Designing a nanobody against ribosomal protein bS20

The starting design is a 117-residue nanobody that lies across the helices of bS20, a protein of the small ribosomal subunit from Nitrospirota. Every structure and every shift in binding described here comes from computation, with nothing measured.

Target sequence: MKRARQALKRNLHNKAIRSGVKTVIKKVETATASGNREDAGKSLIKAVKALNKAASKGVIPKNTASRNISRLTRKVNALQPRADLSQAGAA

Starting design: QLQLVESGGGLVQAGGSLRLSCTASGSTFIMGWFRQGPGKEREFVAYILIKRGNTYYADSVKGRFTISRDNAKNTLYLQMNSLKSEDTAVYYCAAFAYSGGTVLEVWGKGTRVTVSS

Predicted structure:
Amino acid sequence: MKRARQALKRNLHNKAIRSGVKTVIKKVETATASGNREDAGKSLIKAVKALNKAASKGVIPKNTASRNISRLTRKVNALQPRADLSQAGAA
Amino acid sequence: QLQLVESGGGLVQAGGSLRLSCTASGSTFIMGWFRQGPGKEREFVAYILIKRGNTYYADSVKGRFTISRDNAKNTLYLQMNSLKSEDTAVYYCAAFAYSGGTVLEVWGKGTRVTVSS
């Protein structure tokens, strides 16, 4: 019975990590889709850290984390930076 | 292996300015600054997306701190103006880099900033 209880605790821990990863990814995508630069930026760094941590713990594959980090970073990069507003008609 | 070396910390009077530097030994796609004050948890300060230069700041430092990067020197800067006693902390440079299909998360050892009144 002790081994079954320890296995259950590990399964719940890993599920919590996966759920947290899904949550932070969704926050970045939602903020990016709404054009909210500030929320997108704040959410991106949280998502990158969470994905990297999950991969280092073996909860998700390293390639999965890397691909998601790259994809999310590209989405946030596509939002207009404040310092480069000349292309949006500001100097 | 990616290494980060911080410098520029020190003692400064309230209302003063200080510039932190962090040199990276390799390519990165995100670099930023975090800080940990006495008895506090480590908190986000600012970061920059290397490719397009997008910058992001914590609310507590907006308008006072400026993050920038010299691509030629592979060096990240944090210009800290209008310093307050609550800015006293160890400041850590952090970076994320792609390596062999994975992501490396690297931290510097930190540089201490003390703001005296």

Residues are numbered sequentially along each chain, without an antibody numbering scheme. The binder's Tyr47, Leu49 and Tyr56 cover a patch formed by target Gly41, Leu44, Ile45, Val76 and Asn77. Its third binding loop, CDR3, rests against target residues that include Val48, Asn52, Ser66 and Ile69. Binder Asp59 and Lys62 form salt bridges with target Lys42 and Glu38, respectively. Each variant is made from and compared with the working design, meaning the best so far.

1. Binder Leu104, in CDR3, only grazes target Asn52. How would L104E change the interaction with the target? Result: It is predicted to weaken it. The variant has no reliable pose, and so faint an original contact does not explain the loss.

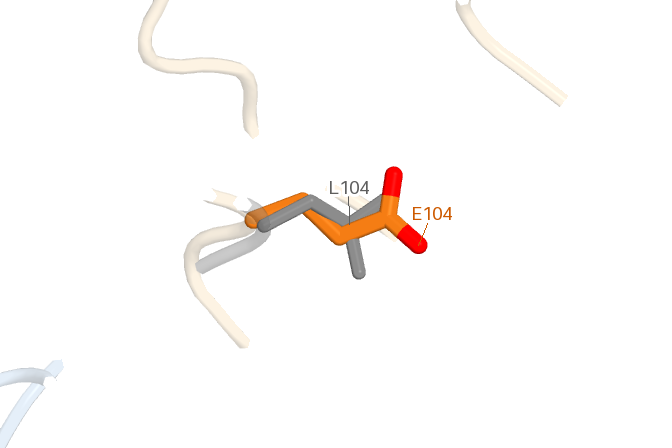
L104E is shown with the old side chain gray and the new one orange; target residues, blue in other close-ups, are too distant to appear. Only one of the repeated predictions is pictured each time, with dashes for its possible hydrogen bonds; the description keeps to bonds found in a majority of the models.

2. Binder Tyr98, also in CDR3, rests against target Ser70. Is the Y98L version a better binder than the working design? Result: No, it is predicted to be poorer. Its placement is uncertain, but a branched leucine may fail to reproduce the broad, flat contact of the ring.

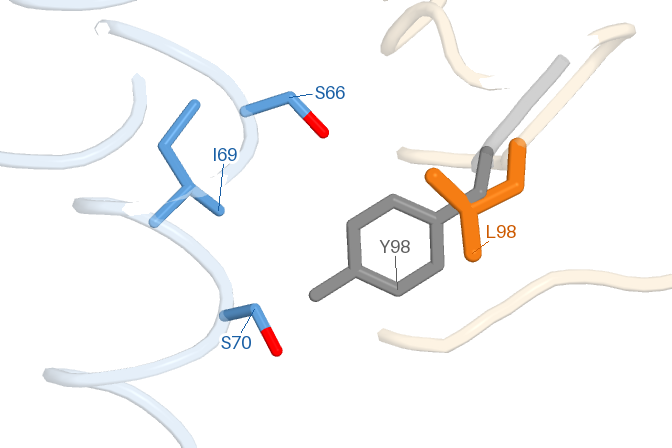
Y98L is laid onto the earlier pose beside target Ser66, Ile69 and Ser70.

3. Binder Val103 nestles among target Asn52, Ser66 and Ile69. Is the V103I variant a poorer binder than the working design? Result: Yes, it is computed to be poorer. No dependable pose emerges. Isoleucine adds just one carbon, which suggests a site that is particular about shape.

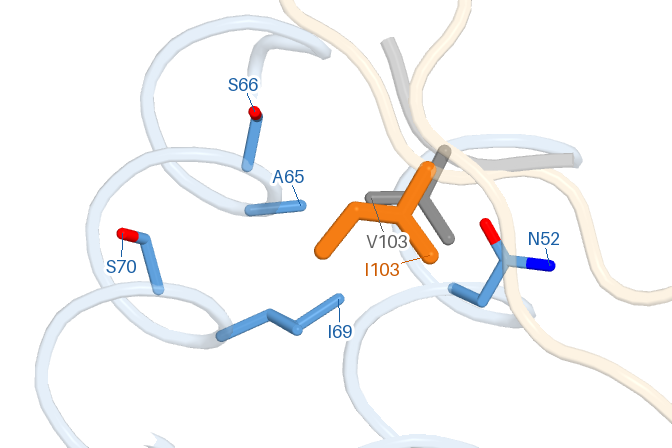
V103I is overlaid on the earlier pose near target Asn52, Ser66 and Ile69.

4. Binder Gly101 brushes target Lys62, Asn63 and Ser66, close to where binder Val103 meets target Asn52 and Ile69. Does G101F+V103T improve binding? Result: No, predicted binding worsens. The new contacts are uncertain. A bulky ring could crowd the loop, or threonine's hydroxyl could be a poor substitute for a valine methyl group.

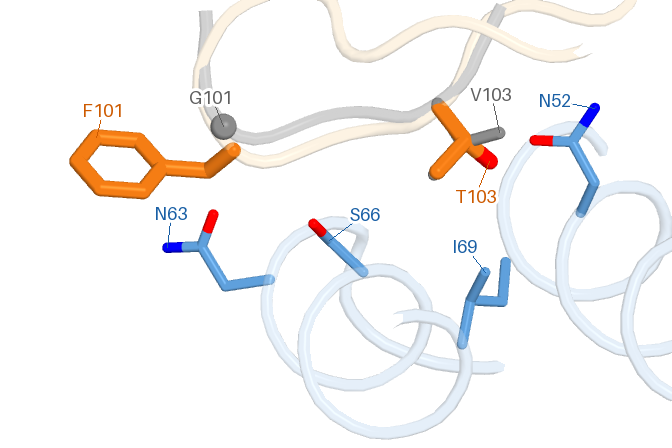
G101F+V103T is placed on the earlier pose with target Asn52, Asn63, Ser66 and Ile69.

5. Binder Phe29, in the first binding loop, leans on target Ile69, while binder Gly101 skims target Lys62, Asn63 and Ser66. How would F29T+G101T alter the interaction? Result: It is expected to weaken it. The complex cannot be modelled with confidence. Losing a hydrophobic contact with target Ile69 is a plausible cause, though this pair does not separate the two changes.

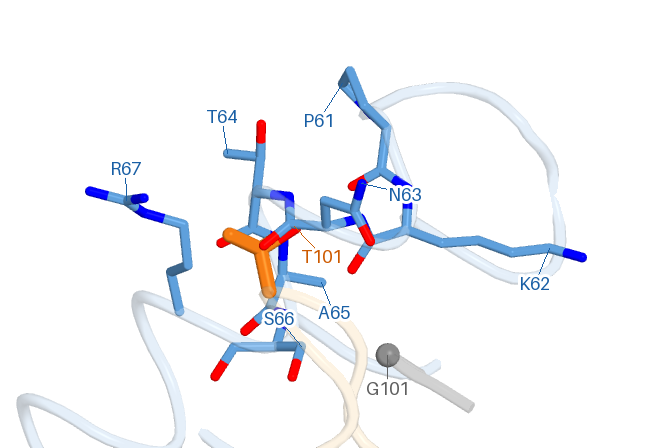
G101T is laid onto the earlier pose near target Lys62, Asn63 and Ser66.

6. Binder Arg52, in the second binding loop (CDR2), lies against target Asn77 and hydrogen-bonds to its backbone; binder Phe29 covers target Ile69. Does F29V+R52S make a better binder than the working design? Result: No, the prediction is a poorer one. There is no trustworthy pose. Both variants that shrink Phe29 lose ground, hinting that the ring's reach matters, but each carries a second change.

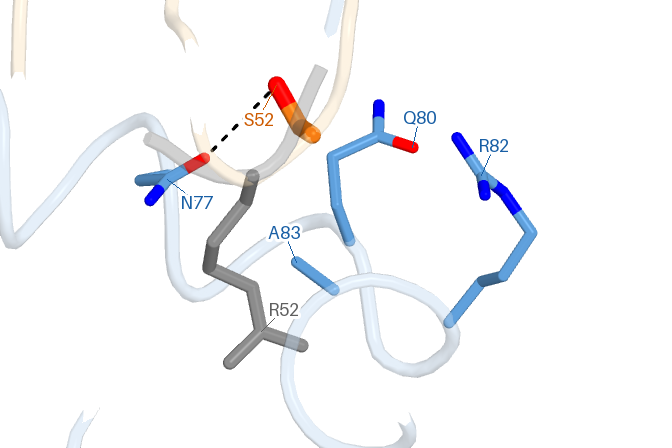
R52S is shown with target Asn77, Gln80, Arg82 and Ala83.

7. Binder Asn54 lightly touches target Val76 and Asn77, and binder Thr102 sits against target Lys62. Is N54S+T102V a poorer binder than the working design? Result: Yes, according to the prediction. Its binding geometry is unresolved, and the old contacts do not reveal which change is responsible.

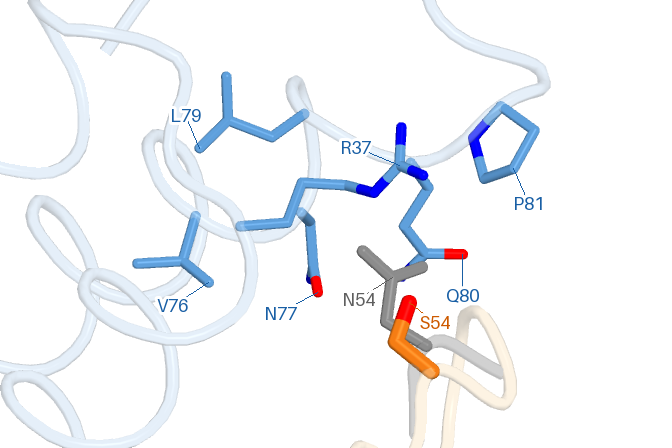
N54S is shown near target Arg37, Val76, Asn77 and Gln80.

8. Binder Val103 fills the space between target Asn52, Ser66 and Ile69. Does V103Y improve binding? Result: No, computed binding is worse. The variant finds no convincing pose, probably because a tyrosine ring is too large for a space that suits valine.

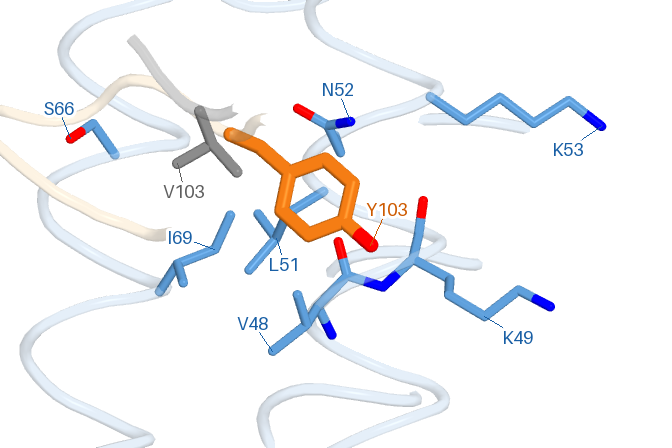
V103Y is overlaid on the earlier pose among target Val48, Asn52, Ser66 and Ile69.

9. Binder Thr55 just reaches target Arg37, while binder Phe96 lies over target Val48 and Lys49. What would T55E+F96I do to the interaction? Result: It is predicted to weaken it. The new side chains cannot be placed reliably. Any attraction between the glutamate and target Arg37 may be too small to offset the lost aromatic surface.

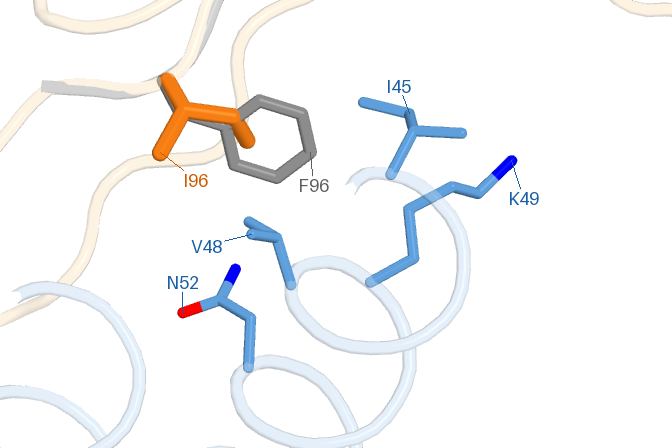
F96I is placed on the earlier pose with target Ile45, Val48, Lys49 and Asn52.

10. Binder Tyr56 presses against target Gly41 and Val76. Is the Y56N version a better binder than the working design? Result: No, it is expected to be poorer. No firm pose is found. Glycine leaves an open patch on a helix that a ring can cover, and a short, polar asparagine probably covers it less well.

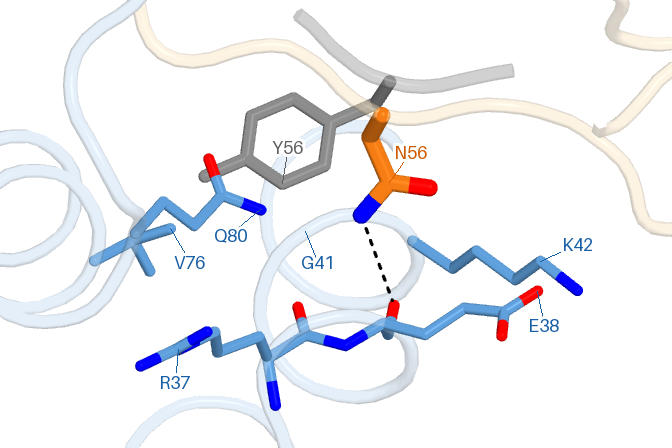
Y56N is shown beside target Arg37, Gly41 and Val76.

11. Binder Arg52 hydrogen-bonds to the backbone of target Asn77, and binder Gly101 grazes target Lys62, Asn63 and Ser66. Is R52S+G101T a poorer binder than the working design? Result: No, it is predicted to bind far better, and it becomes the working design. Ser52 sits against target Asn77 and hydrogen-bonds to it through both backbone and side chain, while the backbone of Thr101 bonds to target Ser66. Serine may allow a closer approach and threonine may steady CDR3, but neither earns the credit alone. Their earlier losses could reflect the accompanying removal of Phe29, or a need for both changes together.

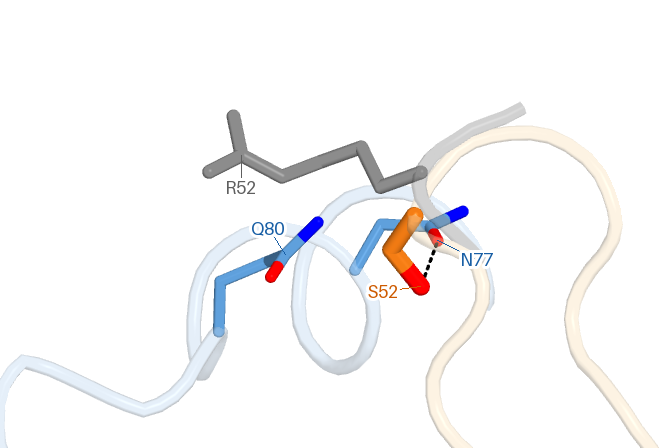
R52S is shown with target Asn77 and Gln80.

12. Binder Asn54 now brushes target Arg37 and Pro81, and binder Val103 still meets target Asn52, Ser66 and Ile69. Does N54Q+V103L improve binding? Result: No, modelled binding is worse. Gln54 hydrogen-bonds to target Ser70, which binder Tyr98 no longer touches. Leu103 keeps target Asn52 but trades Ser66 and Ile69 for Ser56. Together these shifts suggest that the binder settles into a less favorable position.

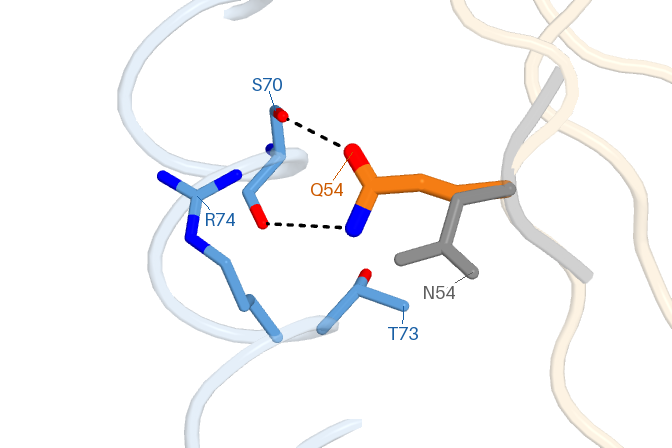
N54Q is shown near target Ser70, Thr73 and Arg74, with the old binder laid onto the new pose.

13. Binder Ser52 hydrogen-bonds to target Asn77, and binder Tyr56 rests on target Arg37 and Gly41. How would S52H+Y56E change the interaction? Result: It is predicted to weaken it greatly. No credible pose remains. Histidine may disrupt the close hydrogen bonding, while glutamate replaces a ring with a negative charge near target Glu38.

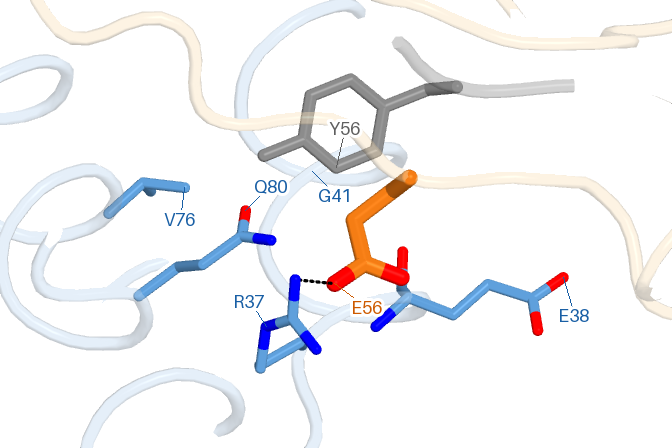
Y56E is shown with target Arg37, Glu38, Gly41 and Val76.

14. Binder Phe96 covers target Ile45, Val48 and Lys49, and the backbone of binder Thr101 bonds to target Ser66. Is the F96D+T101G version a better binder than the working design? Result: No, it is computed to be far poorer. Its contacts cannot be assigned. Aspartate probably suits this largely hydrophobic patch badly, and the return to glycine may loosen the loop.

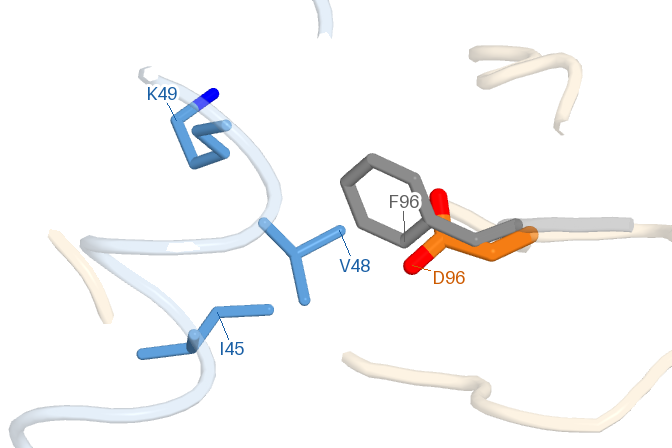
F96D is laid onto the earlier pose against target Ile45, Val48 and Lys49.

15. The ring of binder Tyr56 lies on target Arg37 and Gly41. Is Y56F, which removes its hydroxyl, a poorer binder than the working design? Result: No, it is predicted to be better, and the change is carried forward. Phe56 keeps both contacts and adds target Val76, while binder Asn54 gains a hydrogen bond to that valine's backbone. The ring seems to be the useful part, and it may seat more comfortably without a polar tip.

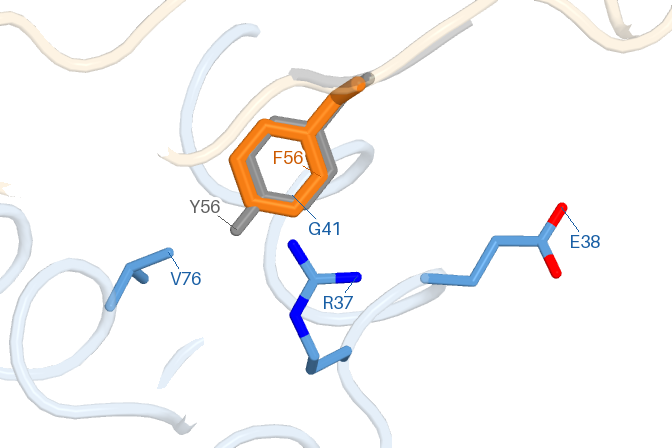
Y56F is shown beside target Arg37, Glu38, Gly41 and Val76.

16. Binder Leu49, near the start of CDR2, touches target Leu44, Val76 and Asn77. Does L49R improve binding? Result: No, predicted binding is far worse. The variant has no reliable placement. Arginine would probably bury a charge against hydrophobic side chains, on a target already rich in positive charge.

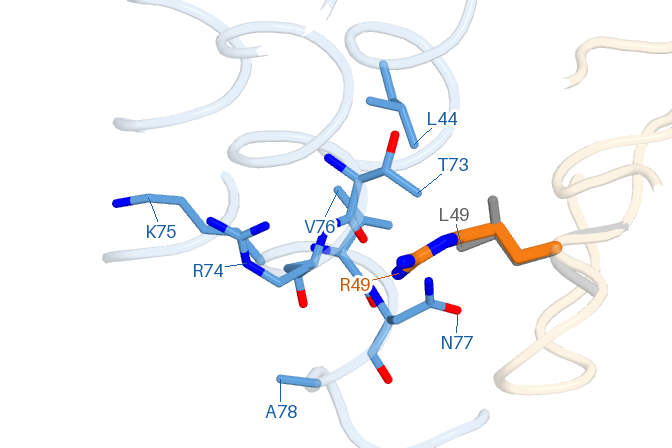
L49R is overlaid on the earlier pose near target Leu44, Thr73, Val76 and Asn77.

17. Binder Leu49 spans target Leu44, Val76 and Asn77. How would the smaller, uncharged side chain of L49T affect the interaction? Result: It is expected to weaken it sharply. Again the pose is uncertain. Since a longer and a shorter polar residue both fare badly, this site appears to need leucine's hydrophobic bulk.

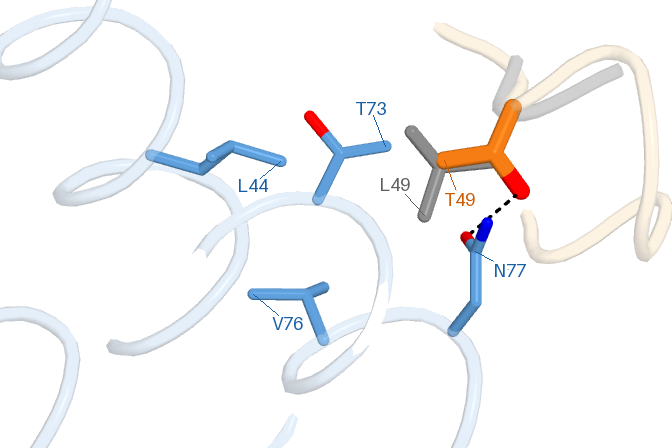
L49T is shown with target Leu44, Thr73, Val76 and Asn77.

18. Binder Ser52 hydrogen-bonds to target Asn77, while binder Asn54 bonds to the backbone of target Val76 and touches Pro81. Does S52F+N54V make a better binder than the working design? Result: No, the prediction is a far poorer one. Phe52 still touches target Asn77 and Val54 grazes target Arg37 and Asn77, but neither forms a hydrogen bond. Binder Phe34 also loses target Ile45, although the backbone of binder Val103 gains a bond to target Asn52. The missing CDR2 hydrogen bonds are a likely cost.

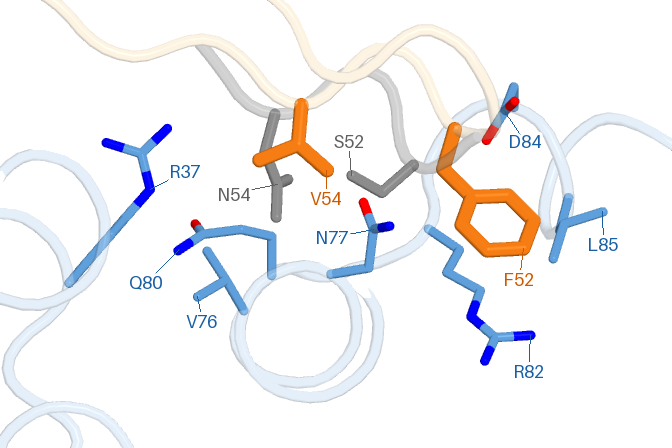
S52F+N54V is shown near target Arg37, Val76, Asn77 and Gln80.

19. Binder Asn54 engages target Pro81 and the backbone of Val76, whereas binder Ala97 has no lasting target contact. Is N54G+A97S a poorer binder than the working design? Result: No, it is predicted to be better, and both changes are kept. Gly54 only brushes target Gln80, and Ser97 makes no consistent contact. Binder Ser52 and Phe56 now reach target Gln80, while binder Leu49, Phe56 and Phe96 lose target Leu44, Val76 and Ile45, respectively. Glycine may let CDR2 turn more easily, but this exchange of contacts does not clearly explain the gain.

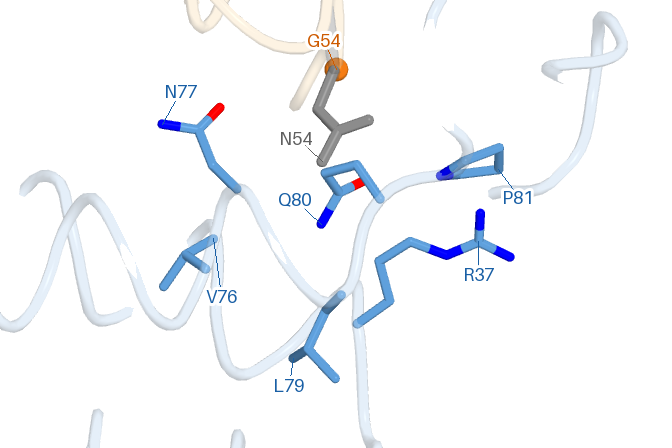
N54G is shown with target Val76, Asn77, Gln80 and Pro81.

The best design of the series carries R52S+N54G+Y56F+A97S+G101T. It is predicted to bind far better than the start, with a confidently modelled interface.

Final design: QLQLVESGGGLVQAGGSLRLSCTASGSTFIMGWFRQGPGKEREFVAYILIKSGGTFYADSVKGRFTISRDNAKNTLYLQMNSLKSEDTAVYYCAAFSYSGTTVLEVWGKGTRVTVSS

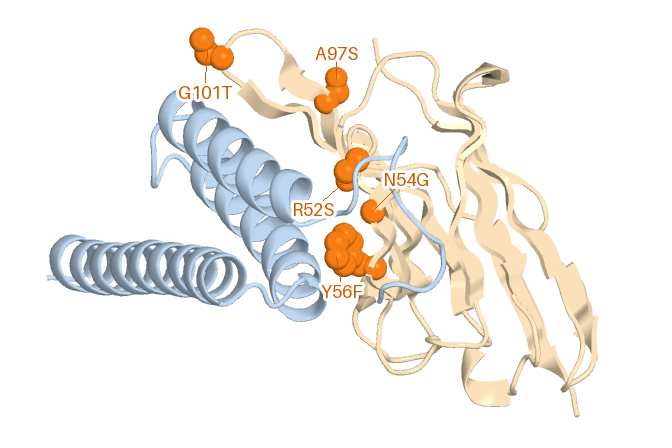
The whole final complex shows the target in pale blue and the binder in pale orange, with side chains that differ from the start as orange spheres.

For this target, the predictions favor hydrophobic side chains fitted closely to the helices. These are binder Leu49 against target Val76 and Asn77, Phe56 over target Arg37 and Gly41, Tyr98 on target Ser70, and Val103 among target Asn52, Ser66 and Ile69. Binder Phe29 on target Ile69 and binder Phe96 on target Val48 also seem worth keeping, though that evidence comes from paired changes.

Around this packing, the predictions favor a small hydrogen-bonding serine at binder position 52, facing target Asn77, together with Thr101, whose backbone bonds to target Ser66. Binder Gly54 and Ser97 are likewise supported only as a pair. The final model also has binder Phe34, Phe44 and Tyr47 around target Ile45, and salt bridges from binder Asp59, Lys62 and Glu105 to target Lys42, Glu38 and Lys49, respectively, although no variant tests them.

The predictions argue against polar or charged replacements for binder Leu49, anything larger than valine at 103, glutamate at 104, and giving up the aromatic rings that lie against the target's helices.